Substitutions in a minibinder against ribosomal protein bL21

The target is large ribosomal subunit protein bL21 from Fervidobacterium nodosum.

Target sequence: MYAIVENGGKQYKVEVGHLLHTEKMNGVAQGDKVVLDKVVLVKTDDGKVLVGKPYLTNVTITGIVVEHARARKILVGQFIPRKGHKTIKGHRQWYTTIKIENIEIK

Starting binder sequence: GPPFYFEYNFNFKPGMSLRDARRELRAFRDFVLNDALGEASPAERARMRRALRMVFDDLKEEARDAGLDELLDEIDQ

In silico complex, binder last:
């Protein structure tokens, strides 16, 4: 069984017992229980595919915040061949890791 | 109130023939195009297409696990 949830304009496949790495969730701390309320789709083990319009209101997904962390620095190289100029830029983004505890269909 | 979702039952079953599996895949694709996407707003369609792409990616893994490798290219379409 898996679900597809939306957070920060992006969609993620989630399964019970797995980790979700998503855009930073404000207002929650490590160890807090969270509810994912934008559930787009669920596929059950017996083959049912529930597709939300736009979201499934009969599905509750809960998880525990594992951490907030910054993404690994992304090195962006700029090369200007005529003079051999090279510029390297780093950029880091925050993300929230959630352990998925339950996917309940009412 | 009316339901806020569409439901369709589809799995590749152990021992399913390639012909039967292809028929079910095409029926599911037709359900997606005609029922799930047919009434959606442009924003809802974009969201649903992204979600449904993940479903079809999962179907590829299911097909591979069931020994239906000949379907992998069709699932990608």
């Amino acid at each position: 069984m898996y679900a597809i949830v939306e957070n920060g304009g992006k969609q993620y496949k989630v399964e019970v017992g797995h980790l979700l790495h998503t855009e930073k969730m404000n207002g929650v701390a490590q160890g807090d229980k969270v509810v994912l309320d934008k559930v787009v789709l669920v596929k059950t083990d017996d083959g049912k595919v529930l597709v939300g319009k736009p979201y499934l209101t009969n599905v509750t997904i809960t998880g525990i915040v594992v951490e907030h962390a910054r993404a690994r620095k992304i090195l962006v190289g700029q090369f200007i061949p005529r003079k051999g100029h090279k510029t390297i830029k780093g950029h880091r983004q925050w993300y929230t890791t959630i352990k998925i505890e339950n996917i309940e269909i009412k | 109130g009316p339901p806020f979702y569409f439901e369709y039952n589809f799995n590749f079953k152990p021992g399913m023939s390639l012909r039967d599996a292809r028929r079910e895949l095409r029926a599911f694709r037709d359900f997606v195009l005609n029922d799930a996407l047919g009434e959606a707003s442009p924003a809802e369609r974009a969201r649903m297409r992204r979600a449904l792409r993940m479903v079809f990616d999962d179907l590829k893994e299911e097909a591979r696990d069931a020994g239906l490798d000949e379907l992998l290219d069709e699932i990608d379409q």

Every structure and binding outcome described here is a computational prediction, not a measurement.

The first mutant, Y5T, is flagged for lower predicted affinity than the starting design. It trades an aromatic ring in a binder loop for a small polar side chain. Neither version is placed reliably on the target, so no contact explains the decline, and the starting design is kept.

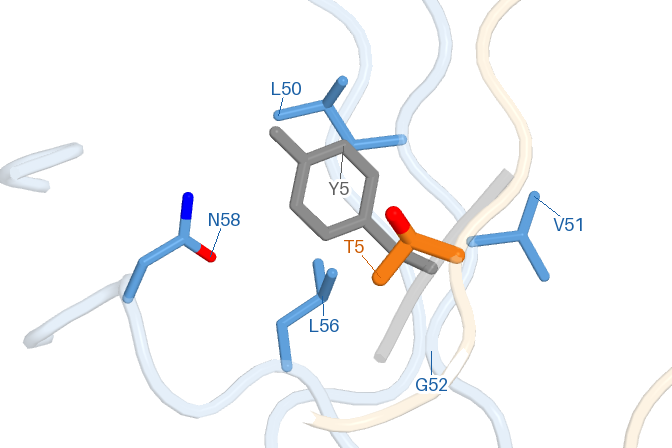
Y5T, with the old side chain in gray, the new one in orange, and target residues Leu50, Val51, Gly52, Leu56 and Asn58 in blue. Throughout, dashed lines are the polar contacts of just the one model drawn; the description keeps to bonds found in a majority of the models.

The predicted effect of V55I on binding is unfavorable. The substitution lengthens a branched hydrophobic side chain in the binder's second helix by one carbon. The binding mode is uncertain both before and after, which leaves the cause open, and Val55 stays.

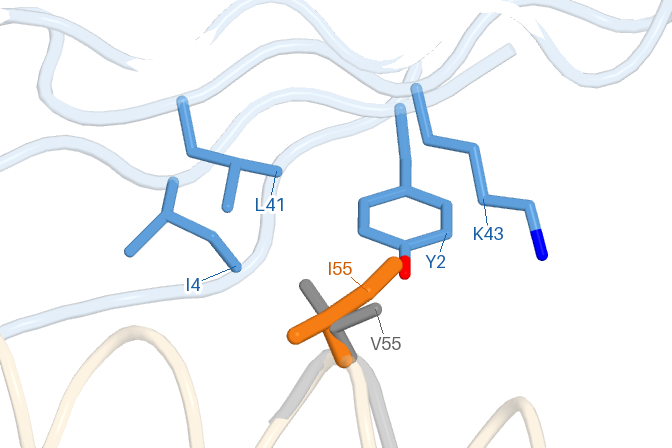
V55I with target residues Tyr2, Ile4, Leu41 and Lys43.

If F4I, F10Y and N11S are made together, the starting design is expected to remain the better binder. The mutant removes a ring from the loop near the binder's N terminus, adds a hydroxyl to Phe10 in the first strand and shortens its polar neighbor. It still has no dependable position on the target, and the three effects cannot be separated.

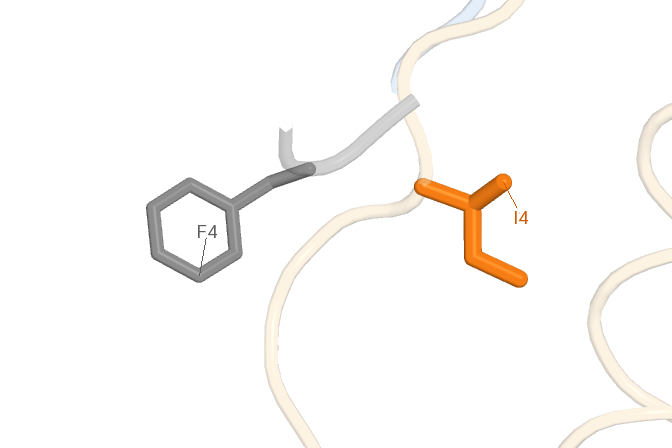
F4I, with the earlier binder laid onto the new pose and no target residue near enough to draw.

When E7W, R50Y and A51F are introduced, modelled binding declines. Aromatic rings replace a negative charge in the binder's first strand, and a positive charge and a methyl group in its second helix. The added hydrophobic surface does not produce a well-defined complex, and none of these substitutions is kept.

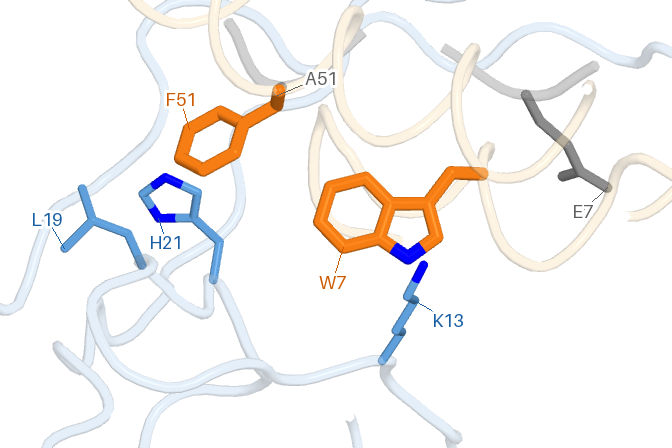
A51F and E7W with target residues Lys13, Leu19 and His21, the earlier binder laid onto the new pose.

The mutant combining E39F, A51R and L52M registers a drop in predicted affinity. A glutamate in a binder loop becomes aromatic, while the second helix gains a long cationic side chain and a flexible methionine. Docking remains unresolved, so the loss cannot be traced to any contact.

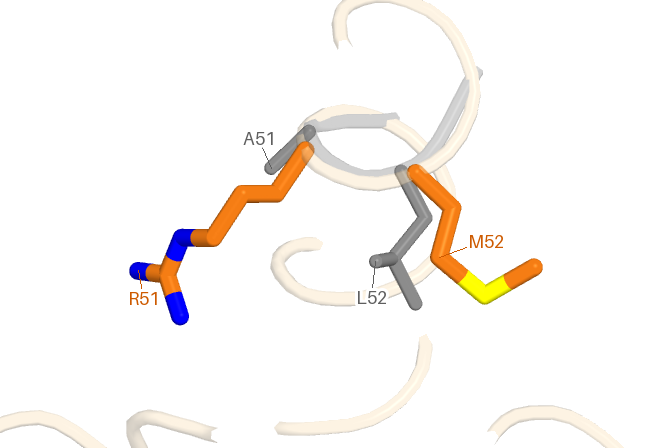
A51R and L52M, with the earlier binder superposed on the new pose and no target residue within drawing range.

E62D has an unfavorable computed effect on binding. It preserves a negative charge in the binder's second helix but shortens its reach. Aspartate also suits helices less well than glutamate, although without a trustworthy complex neither explanation can be checked. The starting design is still the best design so far.

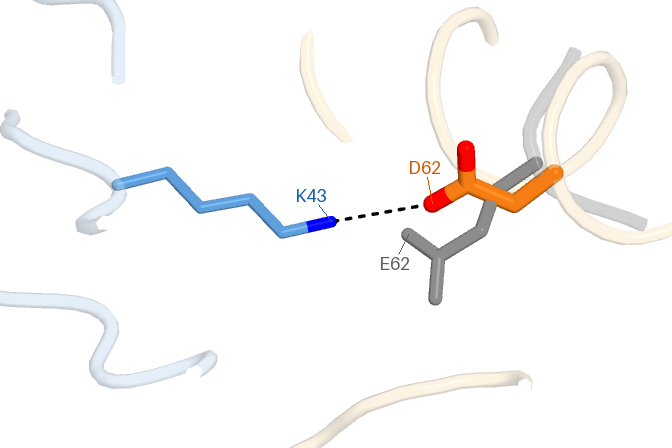
E62D with target residue Lys43.

With F10I in place, the starting design is predicted to be outperformed by a wide margin. The binder now adopts a well-defined position, in which Ile10 of its first strand forms a main-chain hydrogen bond with the backbone of target Gly47. Because this bond does not use the side chain, the benefit is probably indirect. Beta-branched isoleucine favors an extended strand and may fit where a phenyl ring does not. F10I is carried forward.

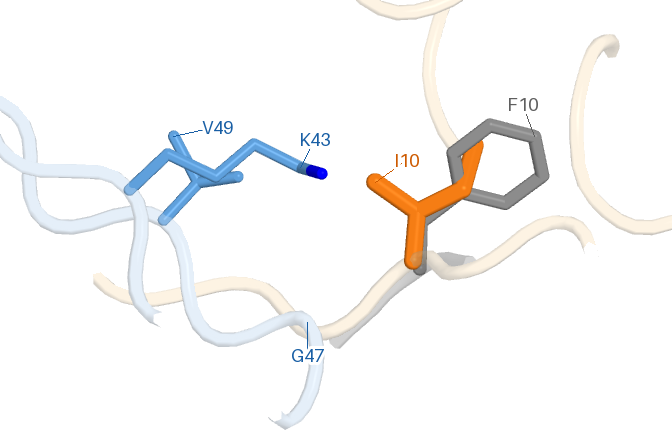
F10I with target residues Lys43, Gly47 and Val49.

When I10Y is introduced into this design, predicted binding declines sharply. The defined placement disappears, and with it the backbone bond to target Gly47. Phenylalanine and tyrosine both fare poorly at binder position 10, which suggests that an aromatic ring interferes with strand pairing here. Ile10 is retained.

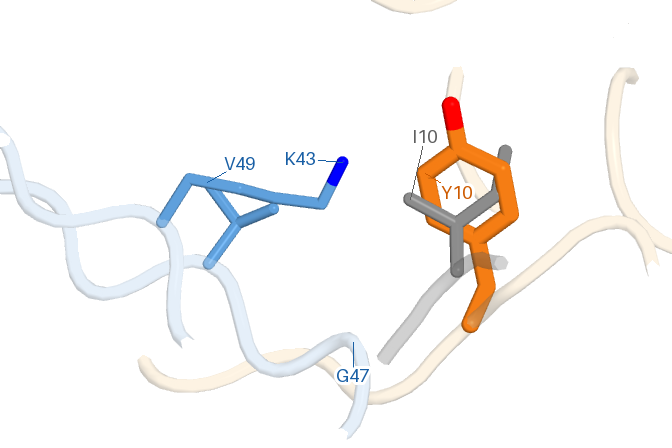
I10Y with target residues Lys43, Gly47 and Val49.

F4V is flagged for higher predicted affinity. In the binder's N-terminal loop, Phe4 makes a backbone hydrogen bond with target Lys53, whereas Val4 rests against target Leu50 and Leu56. Its neighbors shift too. Binder Pro3 and Tyr5 gain backbone bonds with target Thr57 and Val51, respectively. Tyr5 also moves from the two leucines to target Gly52, and binder Phe6 leaves target Lys53. The gain may reflect this resettling of the loop as much as the valine's own packing. F4V joins F10I in the best design so far.

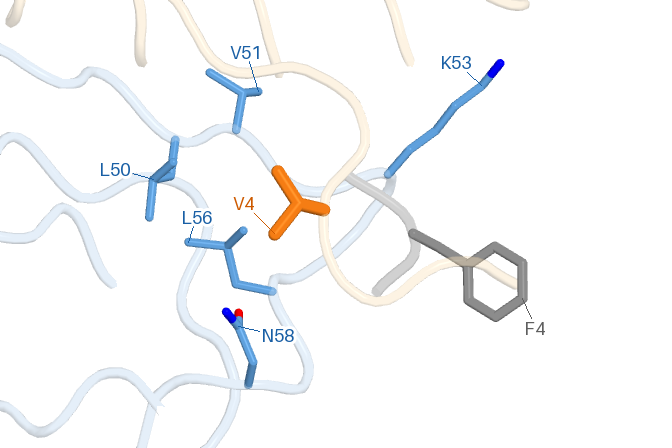
F4V with target residues Leu50, Val51, Lys53, Leu56 and Asn58.

The combined effect of Y5T, N9D and G38A on modelled binding is strongly unfavorable. Beforehand, binder Tyr5 bonds to the backbone of target Val51 and lies against Gly52 and Lys53. Binder Asn9 only grazes the target, and Gly38, in a binder loop, makes no lasting contact. The mutant cannot be placed reliably. Losing the tyrosine ring may contribute, since Y5T also sets back the starting design, but this mutant does not isolate it.

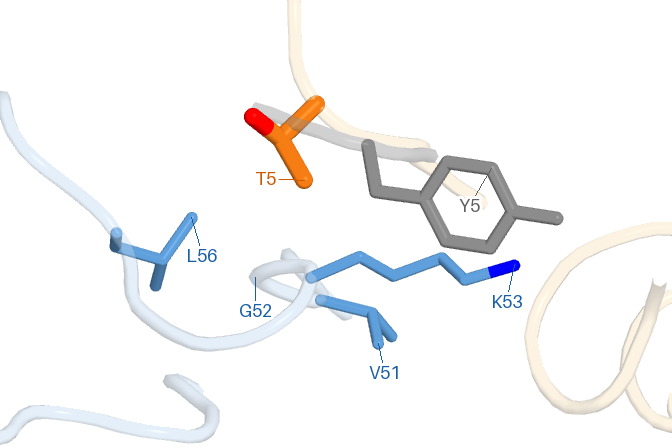
Y5T with target residues Val51, Gly52, Lys53 and Leu56.

If N9D is made alone, the best design so far is expected to remain much the better binder. Asn9, in the binder's first strand, lightly touches target Asp46, Gly47 and Lys48, while Asp9 forms a salt bridge with that lysine. The new contact does not explain the loss. Repulsion from target Asp46 or aspartate's low strand propensity may outweigh it. N9D could therefore be enough to account for the preceding mutant's decline.

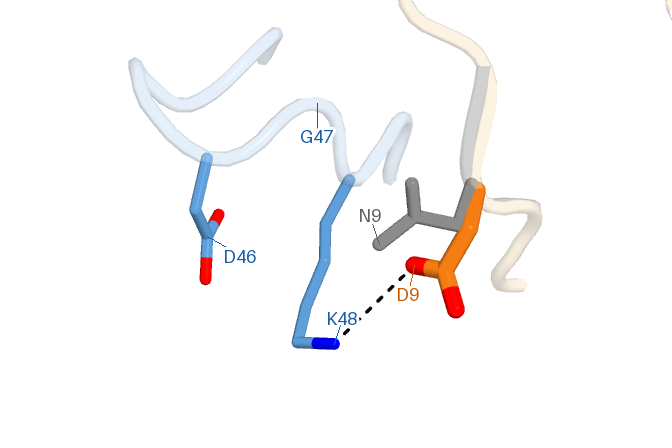
N9D with target residues Asp46, Gly47 and Lys48.

When Y5H, E7D and N9Q are introduced, computed binding falls steeply. Binder His5 touches target Leu56 but lacks the tyrosine's backbone bond to Val51 and its packing against Gly52 and Lys53. In the binder's strand, Asp7 still reaches target Leu50 but no longer Lys48, while Gln9 bonds to the backbone of target Asp46 and meets Gly47.

Binder Val4 trades its leucine contacts for a backbone bond with target Lys53, and Pro3 loses its bond to target Thr57. New packing of binder Phe6 on target Lys53 and binder Phe31 on target Val51 does not compensate. The loop appears to lose much of the arrangement gained with F4V, though no single substitution can be blamed.

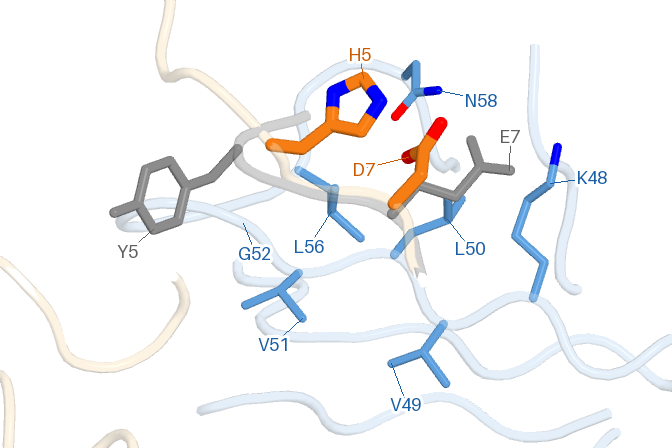
Y5H and E7D with target residues including Lys48, Leu50, Val51, Gly52 and Leu56.

D58Y registers a large drop in predicted affinity. Asp58, in the binder's second helix, sits against target Tyr2 and forms salt bridges with target Lys13 and Lys43. With tyrosine there, the complex is no longer well defined. The likely reasons are the removal of a negative charge that pairs with both lysines and the addition of a bulky ring.

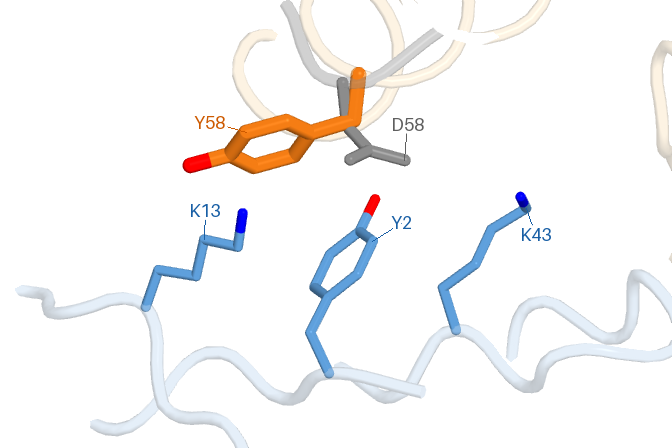
D58Y with target residues Tyr2, Lys13 and Lys43.

The predicted effect of N11Q, F31W and L52F together is favorable. In the binder's strand, Asn11 bonds to the backbone of target Asp46, whereas the longer Gln11 reaches the backbone of target Asp45 and lies along Asp46 and Gly47. In the first helix, Phe31 has no stable target contact, but Trp31 reaches target Val51. In the second helix, Leu52 only brushes target Leu41 and Val51, while Phe52 packs against both.

The binder's N-terminal segment also shifts. Tyr5 takes over target Leu50 and Leu56 from Val4, Phe6 regains target Lys53, and Pro3 loses its bond to target Thr57. The larger side chains plausibly fill gaps at the interface, but their individual contributions are unknown. All three substitutions are carried forward.

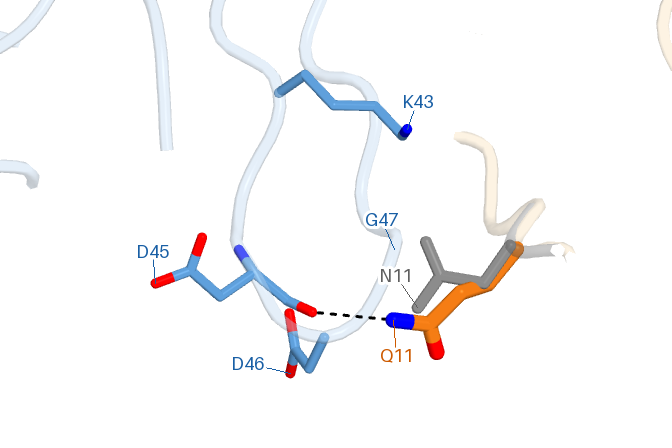
N11Q with target residues Lys43, Asp45, Asp46 and Gly47.

If F28L is added, the best design so far is predicted to stay far ahead as a binder. Phe28, in the binder's first helix, makes only glancing contact with target Val49, and Leu28 has no persistent target contact. Binder Ala51 also loses its packing against target Ile4. These changes seem too small for so large a decline, so the ring may help support the binder's own fold.

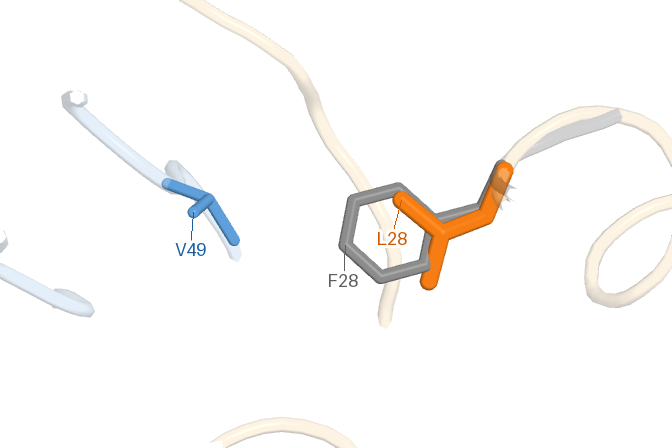
F28L with target residue Val49.

When D58G is introduced, modelled binding declines. Glycine gives up the aspartate's contacts with target Tyr2, Lys13 and Lys43. Binder Trp31, Met48 and Ala51 also part from target Val51, Val40 and Ile4, respectively, although binder Phe6 gains Val51. Both replacements of Asp58 fare worse, consistent with a role for its charge, and glycine may also loosen the helix. Asp58 stays.

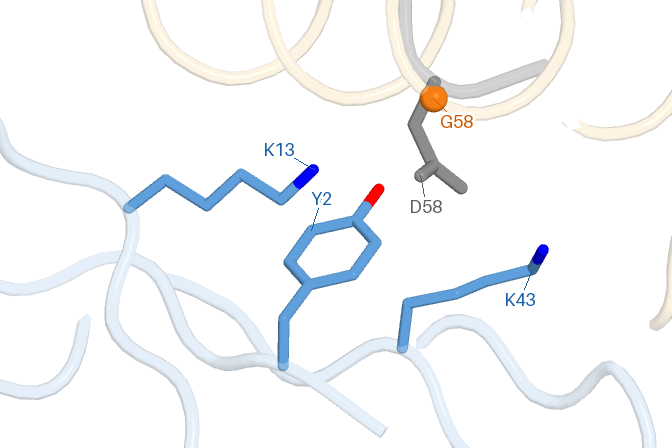
D58G with target residues Tyr2, Lys13 and Lys43.

The mutant carrying V4I, A51Y and E62Y is flagged for much lower predicted affinity. Before the change, Val4 in the binder's loop only skims target Lys53 and Tyr55. In the second helix, Ala51 fits against target Ile4 and bonds through its backbone to target Gln11, while Glu62 forms a salt bridge with target Lys43. The mutant has no reliable binding mode. Crowding at position 51 and loss of charge at position 62 are plausible causes, but neither is isolated.

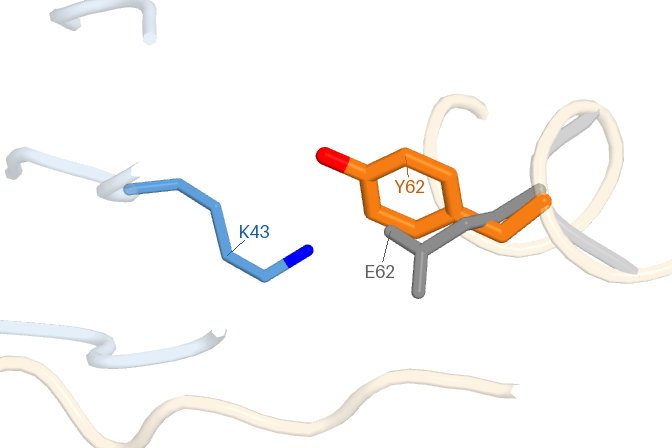
E62Y with target residue Lys43, the mutant laid onto the earlier design's pose.

The computed effect of M54F on binding is roughly neutral. Met54, in the binder's second helix, lies against target Ile4, Gln11 and Tyr12. Phe54 keeps the first two and exchanges Tyr12 for Lys13, while binder Ala51 loses contact with target Ile4. The site appears to accept either hydrophobic side chain, and Met54 is retained.

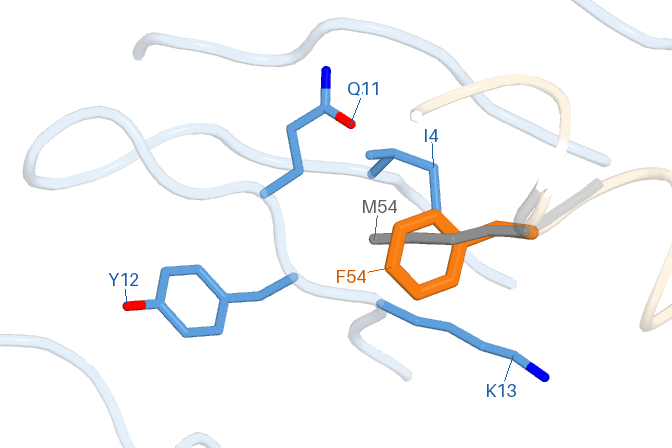
M54F with target residues Ile4, Gln11, Tyr12 and Lys13.

The best design overall carries F4V, F10I, N11Q, F31W and L52F. It is predicted to bind far better than the starting design, and its interface is modelled with confidence.

Final binder sequence: GPPVYFEYNIQFKPGMSLRDARRELRAFRDWVLNDALGEASPAERARMRRAFRMVFDDLKEEARDAGLDELLDEIDQ

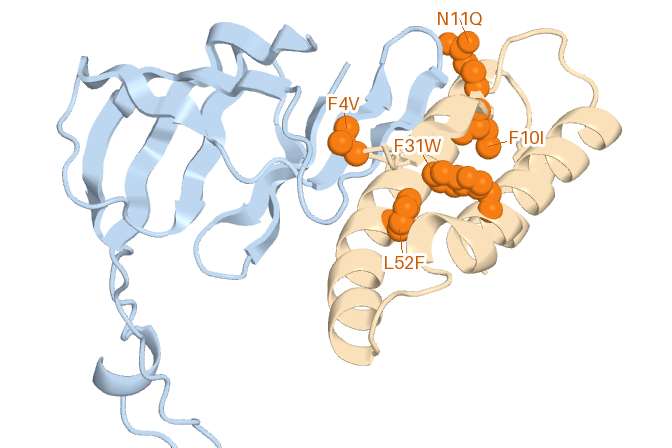
The whole final complex, with the target in pale blue, the binder in pale orange and the side chains that differ from the start as orange spheres.

The predictions favor a binder that pairs a strand with the target's backbone, here through binder Phe6, Tyr8 and Ile10 bonding to target Val51, Val49 and Gly47, respectively. The clearest preference is for beta-branched isoleucine over an aromatic residue at position 10. In the preceding loop, valine is preferred to phenylalanine at position 4, and Tyr5 covers target Leu50 and Leu56. At the strand's other end, binder Gln11 offers a neutral hydrogen-bonding side chain to the backbone of target Asp45.

From the helices, the models favor hydrophobic packing with acidic residues alongside. Binder Trp31 and Phe52, favored as a set with binder Gln11, place large rings on target Val51. Binder Met48, Ala51, Phe52, Met54 and Val55 together cover target Ile4, Val40 and Leu41, with phenylalanine also tolerated at position 54. Binder Asp58 pairs with target Lys13 and Lys43, binder Glu62 with Lys43, and the positively charged binder Arg47 with target Glu6.

The predictions argue against an aromatic ring at binder position 10, aspartate at position 9 despite its salt bridge, leucine in place of Phe28, and removal of the charge at position 58. They also lean against replacing Tyr5 or enlarging Ala51, although the evidence on Ala51 comes only from combined substitutions.